Design review of a minibinder against bacterial phosphoglycolate phosphatase

The site on bacterial phosphoglycolate phosphatase posed a problem of mixed chemistry. Tryptophan, leucine and proline side chains lay among glutamines, acidic residues and exposed backbone, much of it in loops. A binder had to cover the nonpolar surface without stripping water from polar groups and leaving them unpaired.

Target sequence: MFEVYLFDWGDTLMVDSKDTAGKMCDWSEVQAMPGAYEVLEKLSQQAKIYIATGASSSSADDIEKAFQRVNMSQFIDGYFCQDNLGIAKGLPDFLPAIIARLGRPQAAIAMVGDSWQKDMQPALLAGIQPIWLSQQAEVASYPAIRIIRCLNELCCP

Starting sequence of the 67-residue binder: GPRWLEDFRMMLSDEQFRRLRELAPVFWALLRKEDGLDMTPEEFERFLDEVERRREEEKRRTGKPMR

Predicted complex (target, then binder):
Amino acid sequence: MFEVYLFDWGDTLMVDSKDTAGKMCDWSEVQAMPGAYEVLEKLSQQAKIYIATGASSSSADDIEKAFQRVNMSQFIDGYFCQDNLGIAKGLPDFLPAIIARLGRPQAAIAMVGDSWQKDMQPALLAGIQPIWLSQQAEVASYPAIRIIRCLNELCCP
Amino acid sequence: GPRWLEDFRMMLSDEQFRRLRELAPVFWALLRKEDGLDMTPEEFERFLDEVERRREEEKRRTGKPMR
């Protein structure tokens, strides 16, 4: 159990419909990823939860509205995005800027995401704890990265 | 990807580069599998040695740590 969980947004907590234009908060239909509600509910009881997203056109308020539509915003302590950080998620400074704002030891912070390139590489380089949501990654092959097949595994040691 | 190669050369802090060196086998394995890196482990170590040399040269030229 970590003190802080950083979650990616699309295809980690909410379904990303890549063929849908515009901001997710404005889509005709939004969906939570399987297990997202239950995991956020359980983790929020003992940890702080933040969104760390590469969505460049969505403000923190926009992101919150999307989570409100799936009844999960009450579990989230804050939102980090390009709009409120001034740093794109693809840049090496993104996670370090978040870490500085959290004021917690790197070992107490986890990054949960589905992308090796966008989530796990930056987490390893920033010194926070990577948790990779992947059906394809081999668990025994990557000792520095915790691999989960579904979000429910976050609550099962 | 091409962007992370540029990041390795110029954009990593000294602390981030140290972590990259400590985790080089992990990075090599995942870059090969996920990003199509076409290097042996030995070639990757030599690449990181060259990056380190260039970073140290830049620090001598400017008198500043890598950002």

All structures and outcomes described here were computed, and none was measured. Each step made substitutions in the parent, meaning the best design up to that point, and was compared with it. Target residues are identified as such, and all others belong to the binder.

Step 1 changed Leu30 to Ala and Asp35 to Glu, and the predicted binding outcome was a gain over the starting design. Both positions lay in helix 2. Leucine had rested against target Trp116, Trp132, Tyr142 and Ile145, of which the smaller alanine kept Trp116 and Tyr142. Aspartate had hydrogen-bonded to target Trp116 and Gln117, whereas glutamate only grazed them. These thinner contacts did not explain the gain. Both substitutions were carried forward.

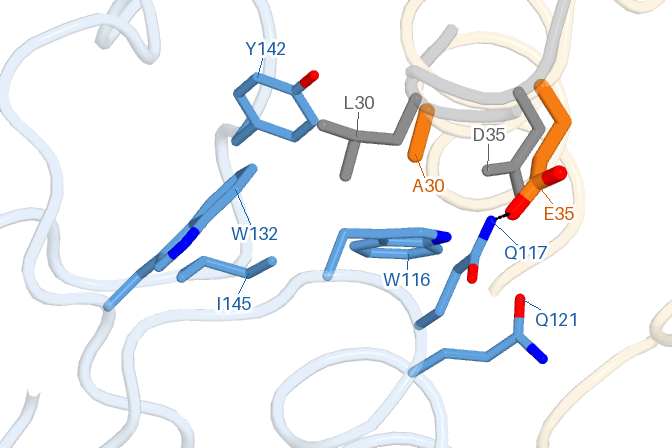
Leu30 to Ala and Asp35 to Glu, with old side chains in gray, new ones in orange, and target residues including Trp116, Gln117 and Tyr142 in blue. Here and below, any dashes link polar atoms that lie close in one sampled model; the description keeps to bonds found in a majority of the models.

In step 2, Val26 to Leu, Ala29 to Glu and Leu31 to Tyr together sharply reduced predicted affinity. Along helix 2, Tyr31 settled against target Trp116 and hydrogen-bonded to target Gln121, but position 26 lost its packing with target Ala144. Glu29 gave up alanine's light touch on target Ser141 and found no lasting partner. An unpaired charge at the edge of the interface may have been costly, though this step alone could not show that.

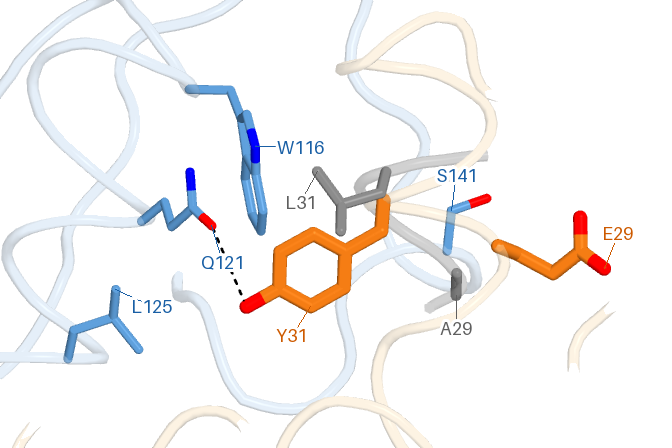
Leu31 to Tyr and Ala29 to Glu, with target Trp116, Gln121, Leu125 and Ser141.

Step 3 combined Arg19 to Lys, Phe27 to Leu and Leu31 to Ile, and the expected effect was much weaker binding. The variant could not be placed reliably on the target. In the parent's helix 2, Arg19 had hydrogen-bonded to target Gln106 and the backbone of target Leu125, while Phe27 had covered target Trp116, Gln121, Leu124 and Leu125. Although the substitutions looked conservative, lysine lacks arginine's spread of donors and leucine lacks a broad ring, and either difference could have mattered.

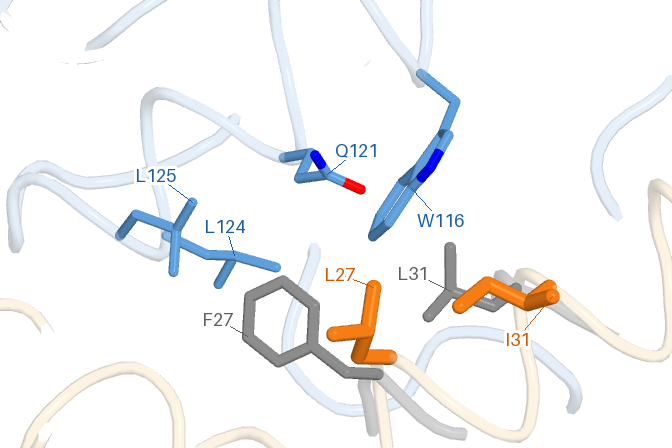
Phe27 to Leu and Leu31 to Ile, overlaid on the parent's pose beside target Trp116, Gln121, Leu124 and Leu125.

For step 4, Arg3 to Thr, Leu12 to Tyr and Arg19 to Val, the computed verdict was that binding worsened greatly. No dependable pose emerged. Arg3 in helix 1 had bonded to the backbone of target Gly90, and Leu12 in the following loop had lain against target Pro92 and Leu125. Valine could not supply the side-chain hydrogen bonds of Arg19, a plausible cause that was not separated from the others.

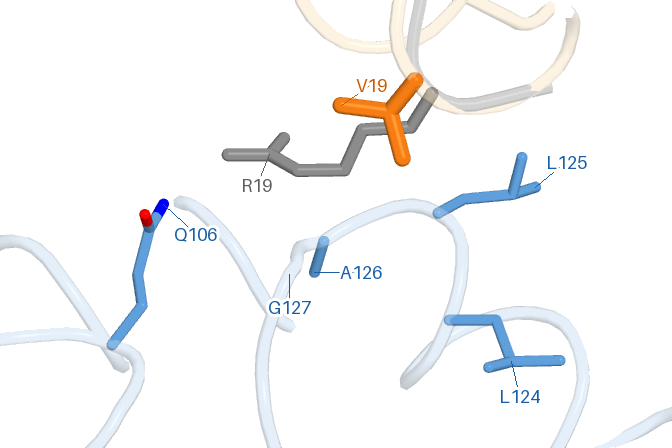
Arg19 to Val, overlaid on the parent's pose beside target Gln106 and Leu124 through Gly127.

Step 5 introduced Phe8 to Ile, Leu12 to Tyr and Glu15 to Arg, and the variant was predicted to bind far less tightly than the parent. Tyr12 kept leucine's packing and added a hydrogen bond to target Gln121, while position 15 still only brushed target Gln106. In helix 1, Ile8 lost the ring's faint contact with target Gln121 and Leu125. Such small differences did not account for so large a loss.

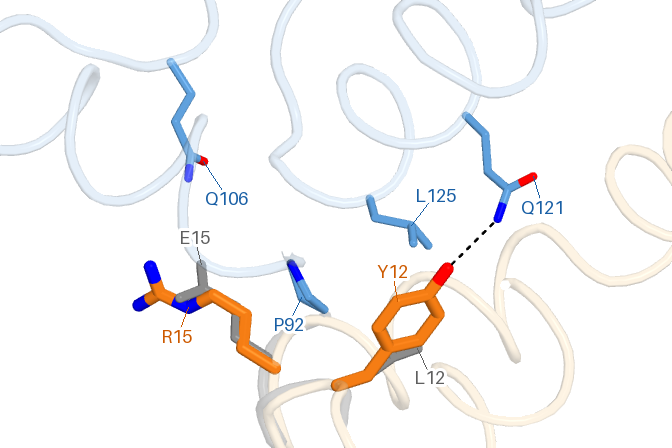
Leu12 to Tyr and Glu15 to Arg, with target Pro92, Gln106, Gln121 and Leu125.

The substitutions of step 6, Val26 to Leu and Leu31 to Tyr, roughly matched the parent in predicted binding and were not kept. Leu26 held target Ala144 and reached target Trp116. Tyr31 packed against target Trp116 and Gln121, hydrogen-bonding to the latter. Phe8 also gained packing, but Arg3 lost its backbone bond. This variant differed from that of step 2 only in retaining Ala29, which pointed to Glu29 as the source of the earlier loss.

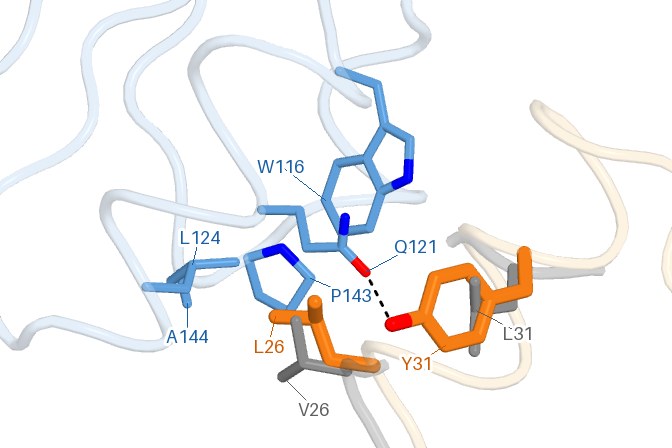
Val26 to Leu and Leu31 to Tyr, with target Trp116, Gln121 and Ala144.

Step 7 paired Phe8 to Tyr with Val26 to Leu, and the modelled binding outcome was a large loss. Tyr8 only skimmed target Pro92, Gln121 and Leu125, and position 26 slipped from target Ala144 to a marginal contact with target Pro143. Arg3 lost its bond to target Gly90, Gln16 its packing with target Leu125, and Arg19 its bond to target Gln106. The interface appeared to have loosened along both helices.

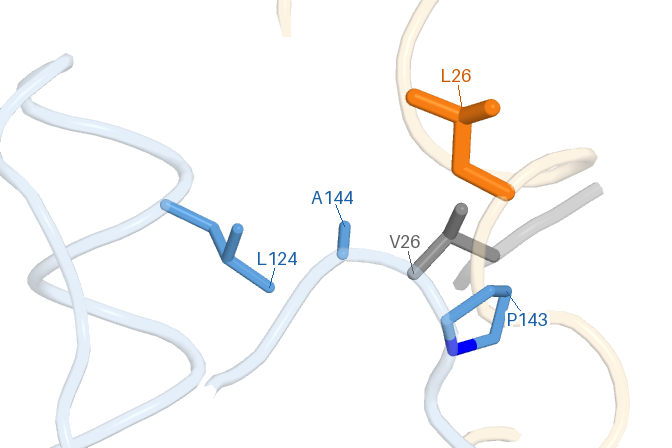
Val26 to Leu, with target Leu124, Pro143 and Ala144.

In step 8, Arg3 to Glu, Asp7 to Asn and Ala29 to Ile greatly lowered predicted affinity. The binder had no well-defined placement. Glutamate reversed the charge at position 3 and could not donate a hydrogen bond to the backbone of target Gly90. That bond had been lost without net harm in step 6, however, and Asp7 and Ala29 had made only slight contacts, so the cause remained unclear.

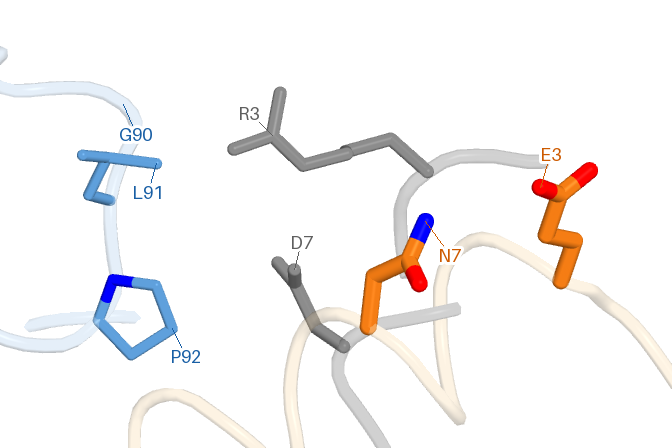
Arg3 to Glu and Asp7 to Asn, overlaid on the parent's pose beside target Gly90, Leu91 and Pro92.

Step 9 changed Glu15 to Asp, Leu31 to Pro and Glu35 to Gln, and binding was expected to become much weaker. The binder shifted, bringing Pro31 against target Tyr142 and Gln35 against target Trp116, while Leu12 and Gln16 left target Leu125. Proline lacks the amide hydrogen that a helix needs, so distortion of helix 2 was a reasonable inference.

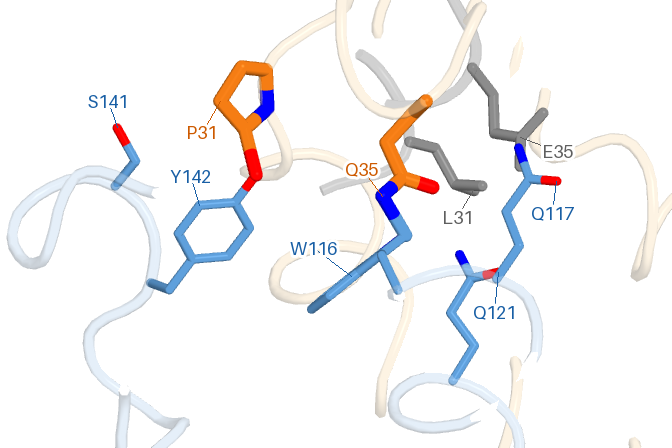
Glu35 to Gln and Leu31 to Pro, with target Trp116, Gln117 and Tyr142.

For step 10, Phe8 to Tyr and Leu31 to Tyr, the computed verdict was that binding improved. Both positions had been only lightly engaged. Tyr8 now lay against target Leu91 and Pro92, and Tyr31 against target Trp116 and Gln121, with a hydrogen bond to the glutamine. A ring bearing a hydroxyl plausibly suited that partly polar patch. Glu35 also gained packing and a hydrogen bond with target Trp116, although Arg3 released target Gly90. Neither tyrosine had brought a gain when paired with Leu26, so their value seemed to depend on context. This variant became the parent.

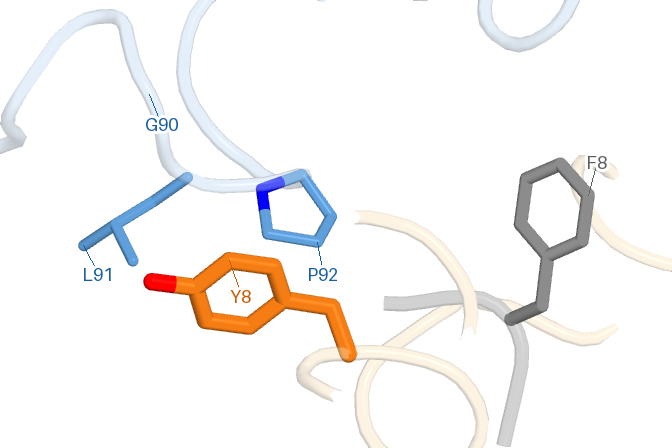
Phe8 to Tyr beside target Gly90, Leu91 and Pro92, with the old binder overlaid on the new pose.

Step 11 introduced Met11 to Ser, Glu15 to Asp and Leu20 to Tyr, and the variant was predicted to bind less tightly than the parent. Ser11 in helix 1 still met target Pro92, and Tyr20 in helix 2 still met target Leu125, while the shorter Asp15 no longer reached target Gln106. Nearby, Gln16 and Arg19 gained hydrogen bonds but lost packing along target Leu125 to Gly127. The new polar contacts may not have repaid the lost packing.

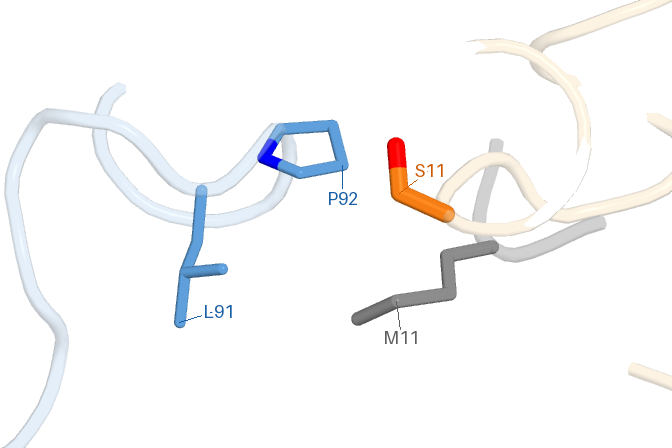
Met11 to Ser, with target Leu91 and Pro92.

The substitutions of step 12, Val26 to Thr and Tyr31 to His, underperformed the parent in predicted binding. Threonine traded valine's packing against target Ala144 for glancing contacts. Histidine kept the hydrogen bond to target Gln121 but lost tyrosine's packing, and Glu35 no longer rested on target Trp116. Both substitutions reduced nonpolar contact, which suggested that this region needed more than a hydrogen bond.

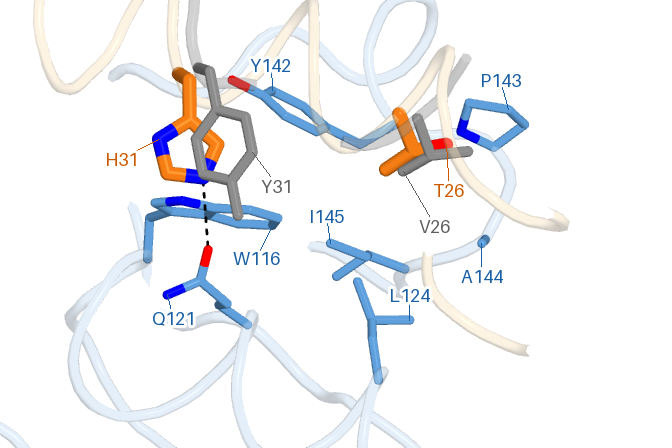
Tyr31 to His and Val26 to Thr, with target Trp116, Gln121, Tyr142 and Ala144.

Step 13 combined Val26 to Leu, Trp28 to Tyr and Met66 to Ser, and the predicted binding outcome was a gain. Leu26 kept target Ala144 and extended to target Trp116 and Tyr142, and Met11 picked up target Asp93. Position 28 in helix 2 and position 66 in a loop had no lasting target contact before or after. Fuller nonpolar packing by leucine was the visible difference, but earlier Leu26 variants had not gained, so the surrounding sequence probably contributed. All three substitutions passed into the new parent.

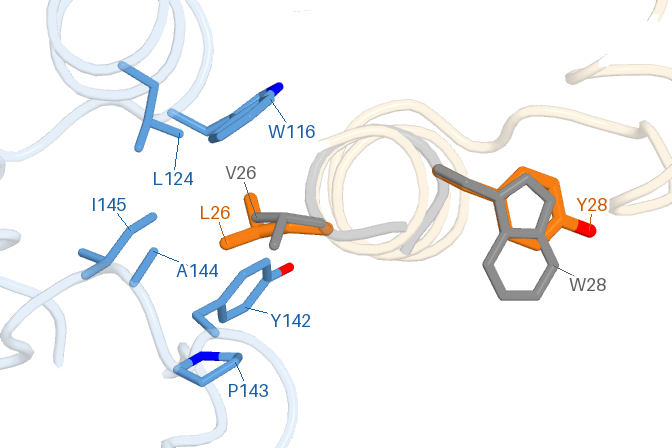
Val26 to Leu and Trp28 to Tyr, with target Trp116, Tyr142 and Ala144.

In step 14, Gln16 to His and Leu26 to Asp severely reduced computed affinity. The variant had no trustworthy pose. Gln16, early in helix 2, had hydrogen-bonded to the backbone of target Pro92 and leaned on target Leu125, a geometry that histidine might not reproduce. Aspartate would have put a charge against target Trp116, Tyr142 and Ala144, probably at a high cost in lost hydration.

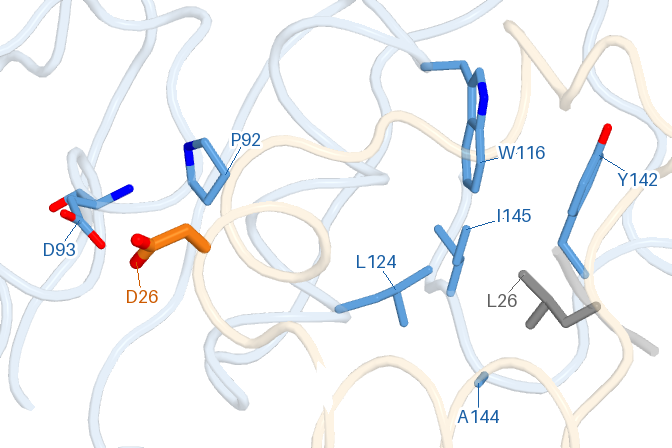
Leu26 to Asp, overlaid on the parent's pose beside target Trp116, Tyr142 and Ala144.

Step 15 changed Met11 to Arg, Ala30 to Met and Glu35 to Asp, and the expected effect was far weaker binding. No reliable complex was obtained. Met11 had covered target Leu91, Pro92 and Asp93, and both Ala30 and Glu35 had sat against target Trp116. The starting design had accommodated Asp35 and a larger residue at position 30, so suspicion fell on the charged Arg11, although crowding by Met30 could not be excluded.

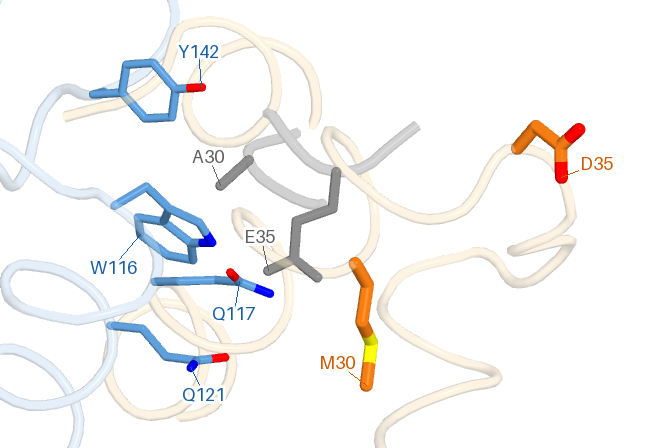
Ala30 to Met and Glu35 to Asp, overlaid on the parent's pose beside target Trp116, Gln117 and Tyr142.

For step 16, Gln16 to Met and Phe27 to Gln, the verdict on modelled binding was that it worsened greatly. The binder's placement was again uncertain. Methionine removed the amide that had bonded to the backbone of target Pro92, and glutamine replaced the ring beside target Trp116, Leu124 and Leu125 with a polar group. Either mismatch could have caused the loss.

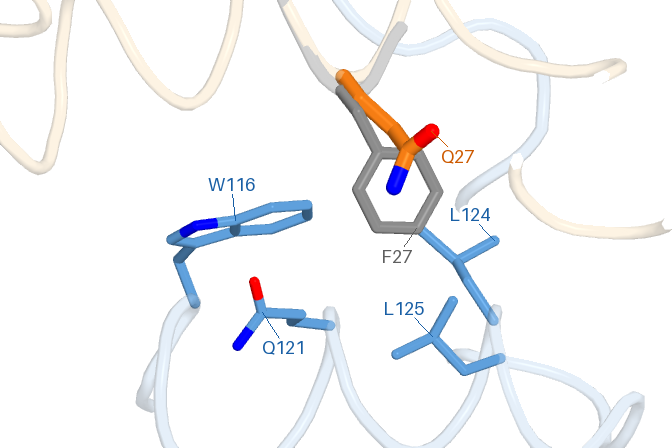
Phe27 to Gln, overlaid on the parent's pose beside target Trp116, Gln121, Leu124 and Leu125.

Step 17 introduced Trp4 to His and Tyr8 to Met, and the complex was predicted to be far less tight than the parent's. Trp4 had bonded to the backbone of target Gly90 and spanned target Pro92, Gln121 and Leu125, whereas histidine held no stable contact. Met8 only grazed target Gly90 and Pro92, and Met11 and Leu26 each lost some packing. Helix 1 seemed to rely on large rings to reach the target.

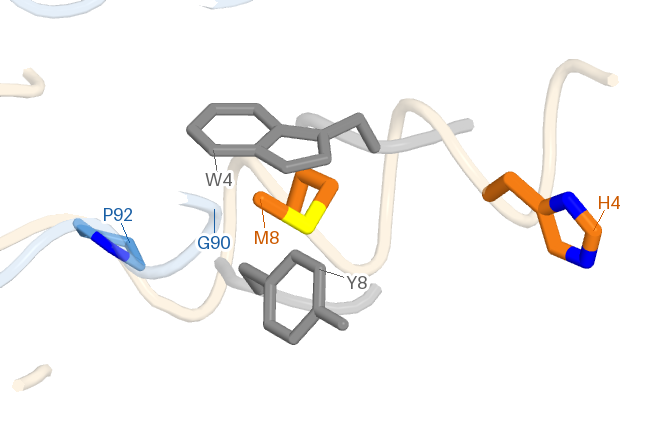
Trp4 to His and Tyr8 to Met beside target Gly90 and Pro92, with the old binder overlaid on the new pose.

The substitutions of step 18, Tyr8 to Ile and Leu26 to Asn, fell far short of the parent in predicted binding. Ile8 failed to engage the target, as in step 5, and the polar Asn26 only brushed target Pro143 and Ala144. The binder moved, and Trp4 lost its hold on target Gly90, Pro92 and Gln121. Weakening the packing of both helices at once probably allowed the shift.

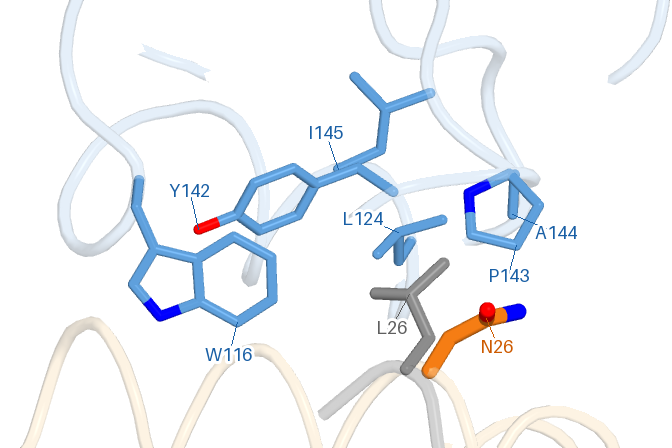
Leu26 to Asn, with target Trp116, Tyr142, Pro143 and Ala144.

The best design overall came from step 13. It carried Phe8 to Tyr, Val26 to Leu, Trp28 to Tyr, Leu30 to Ala, Leu31 to Tyr, Asp35 to Glu and Met66 to Ser. Its predicted binding was far better than that of the starting design, and its interface was modelled with confidence.

Sequence of the best design: GPRWLEDYRMMLSDEQFRRLRELAPLFYAAYRKEEGLDMTPEEFERFLDEVERRREEEKRRTGKPSR

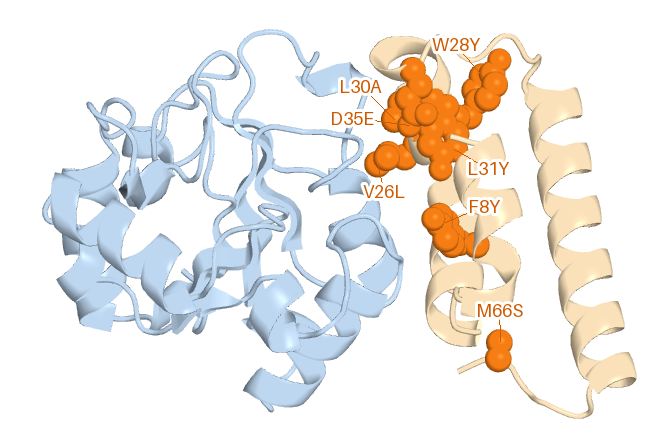
The whole final complex, with the target in pale blue, the binder in pale orange, and side chains that differ from the start as orange spheres.

Taken together, the predictions favored broad aromatic and aliphatic coverage, with hydrogen bonds alongside it. On helix 1, they favored large rings at positions 4 and 8 and methionine at 11, gathered around target Pro92. On helix 2, they favored Leu26, Phe27, a small Ala30 and Tyr31 around target Trp116, with Leu23 against target Leu124. The preferred polar residues were Gln16 and Arg19, both bonded to target backbone, and Glu35 beside target Trp116. In the best model, Glu34 also bonded to target Tyr142, and salt bridges joined Lys33 to target Glu138 and Arg67 to target Asp93, though these positions, like Leu23, were never varied.

The predictions disfavored variants with a polar residue at 26, glutamate at 29, proline within helix 2, a nonaromatic residue at 8, or a replacement for Trp4, Met11, Gln16, Arg19 or Phe27. Apart from Glu29, those warnings rested on substitutions made in groups. Even the favored residues depended on their neighbors: Tyr8 and Leu26 together gave a large predicted loss in one parent, yet both belonged to the best design.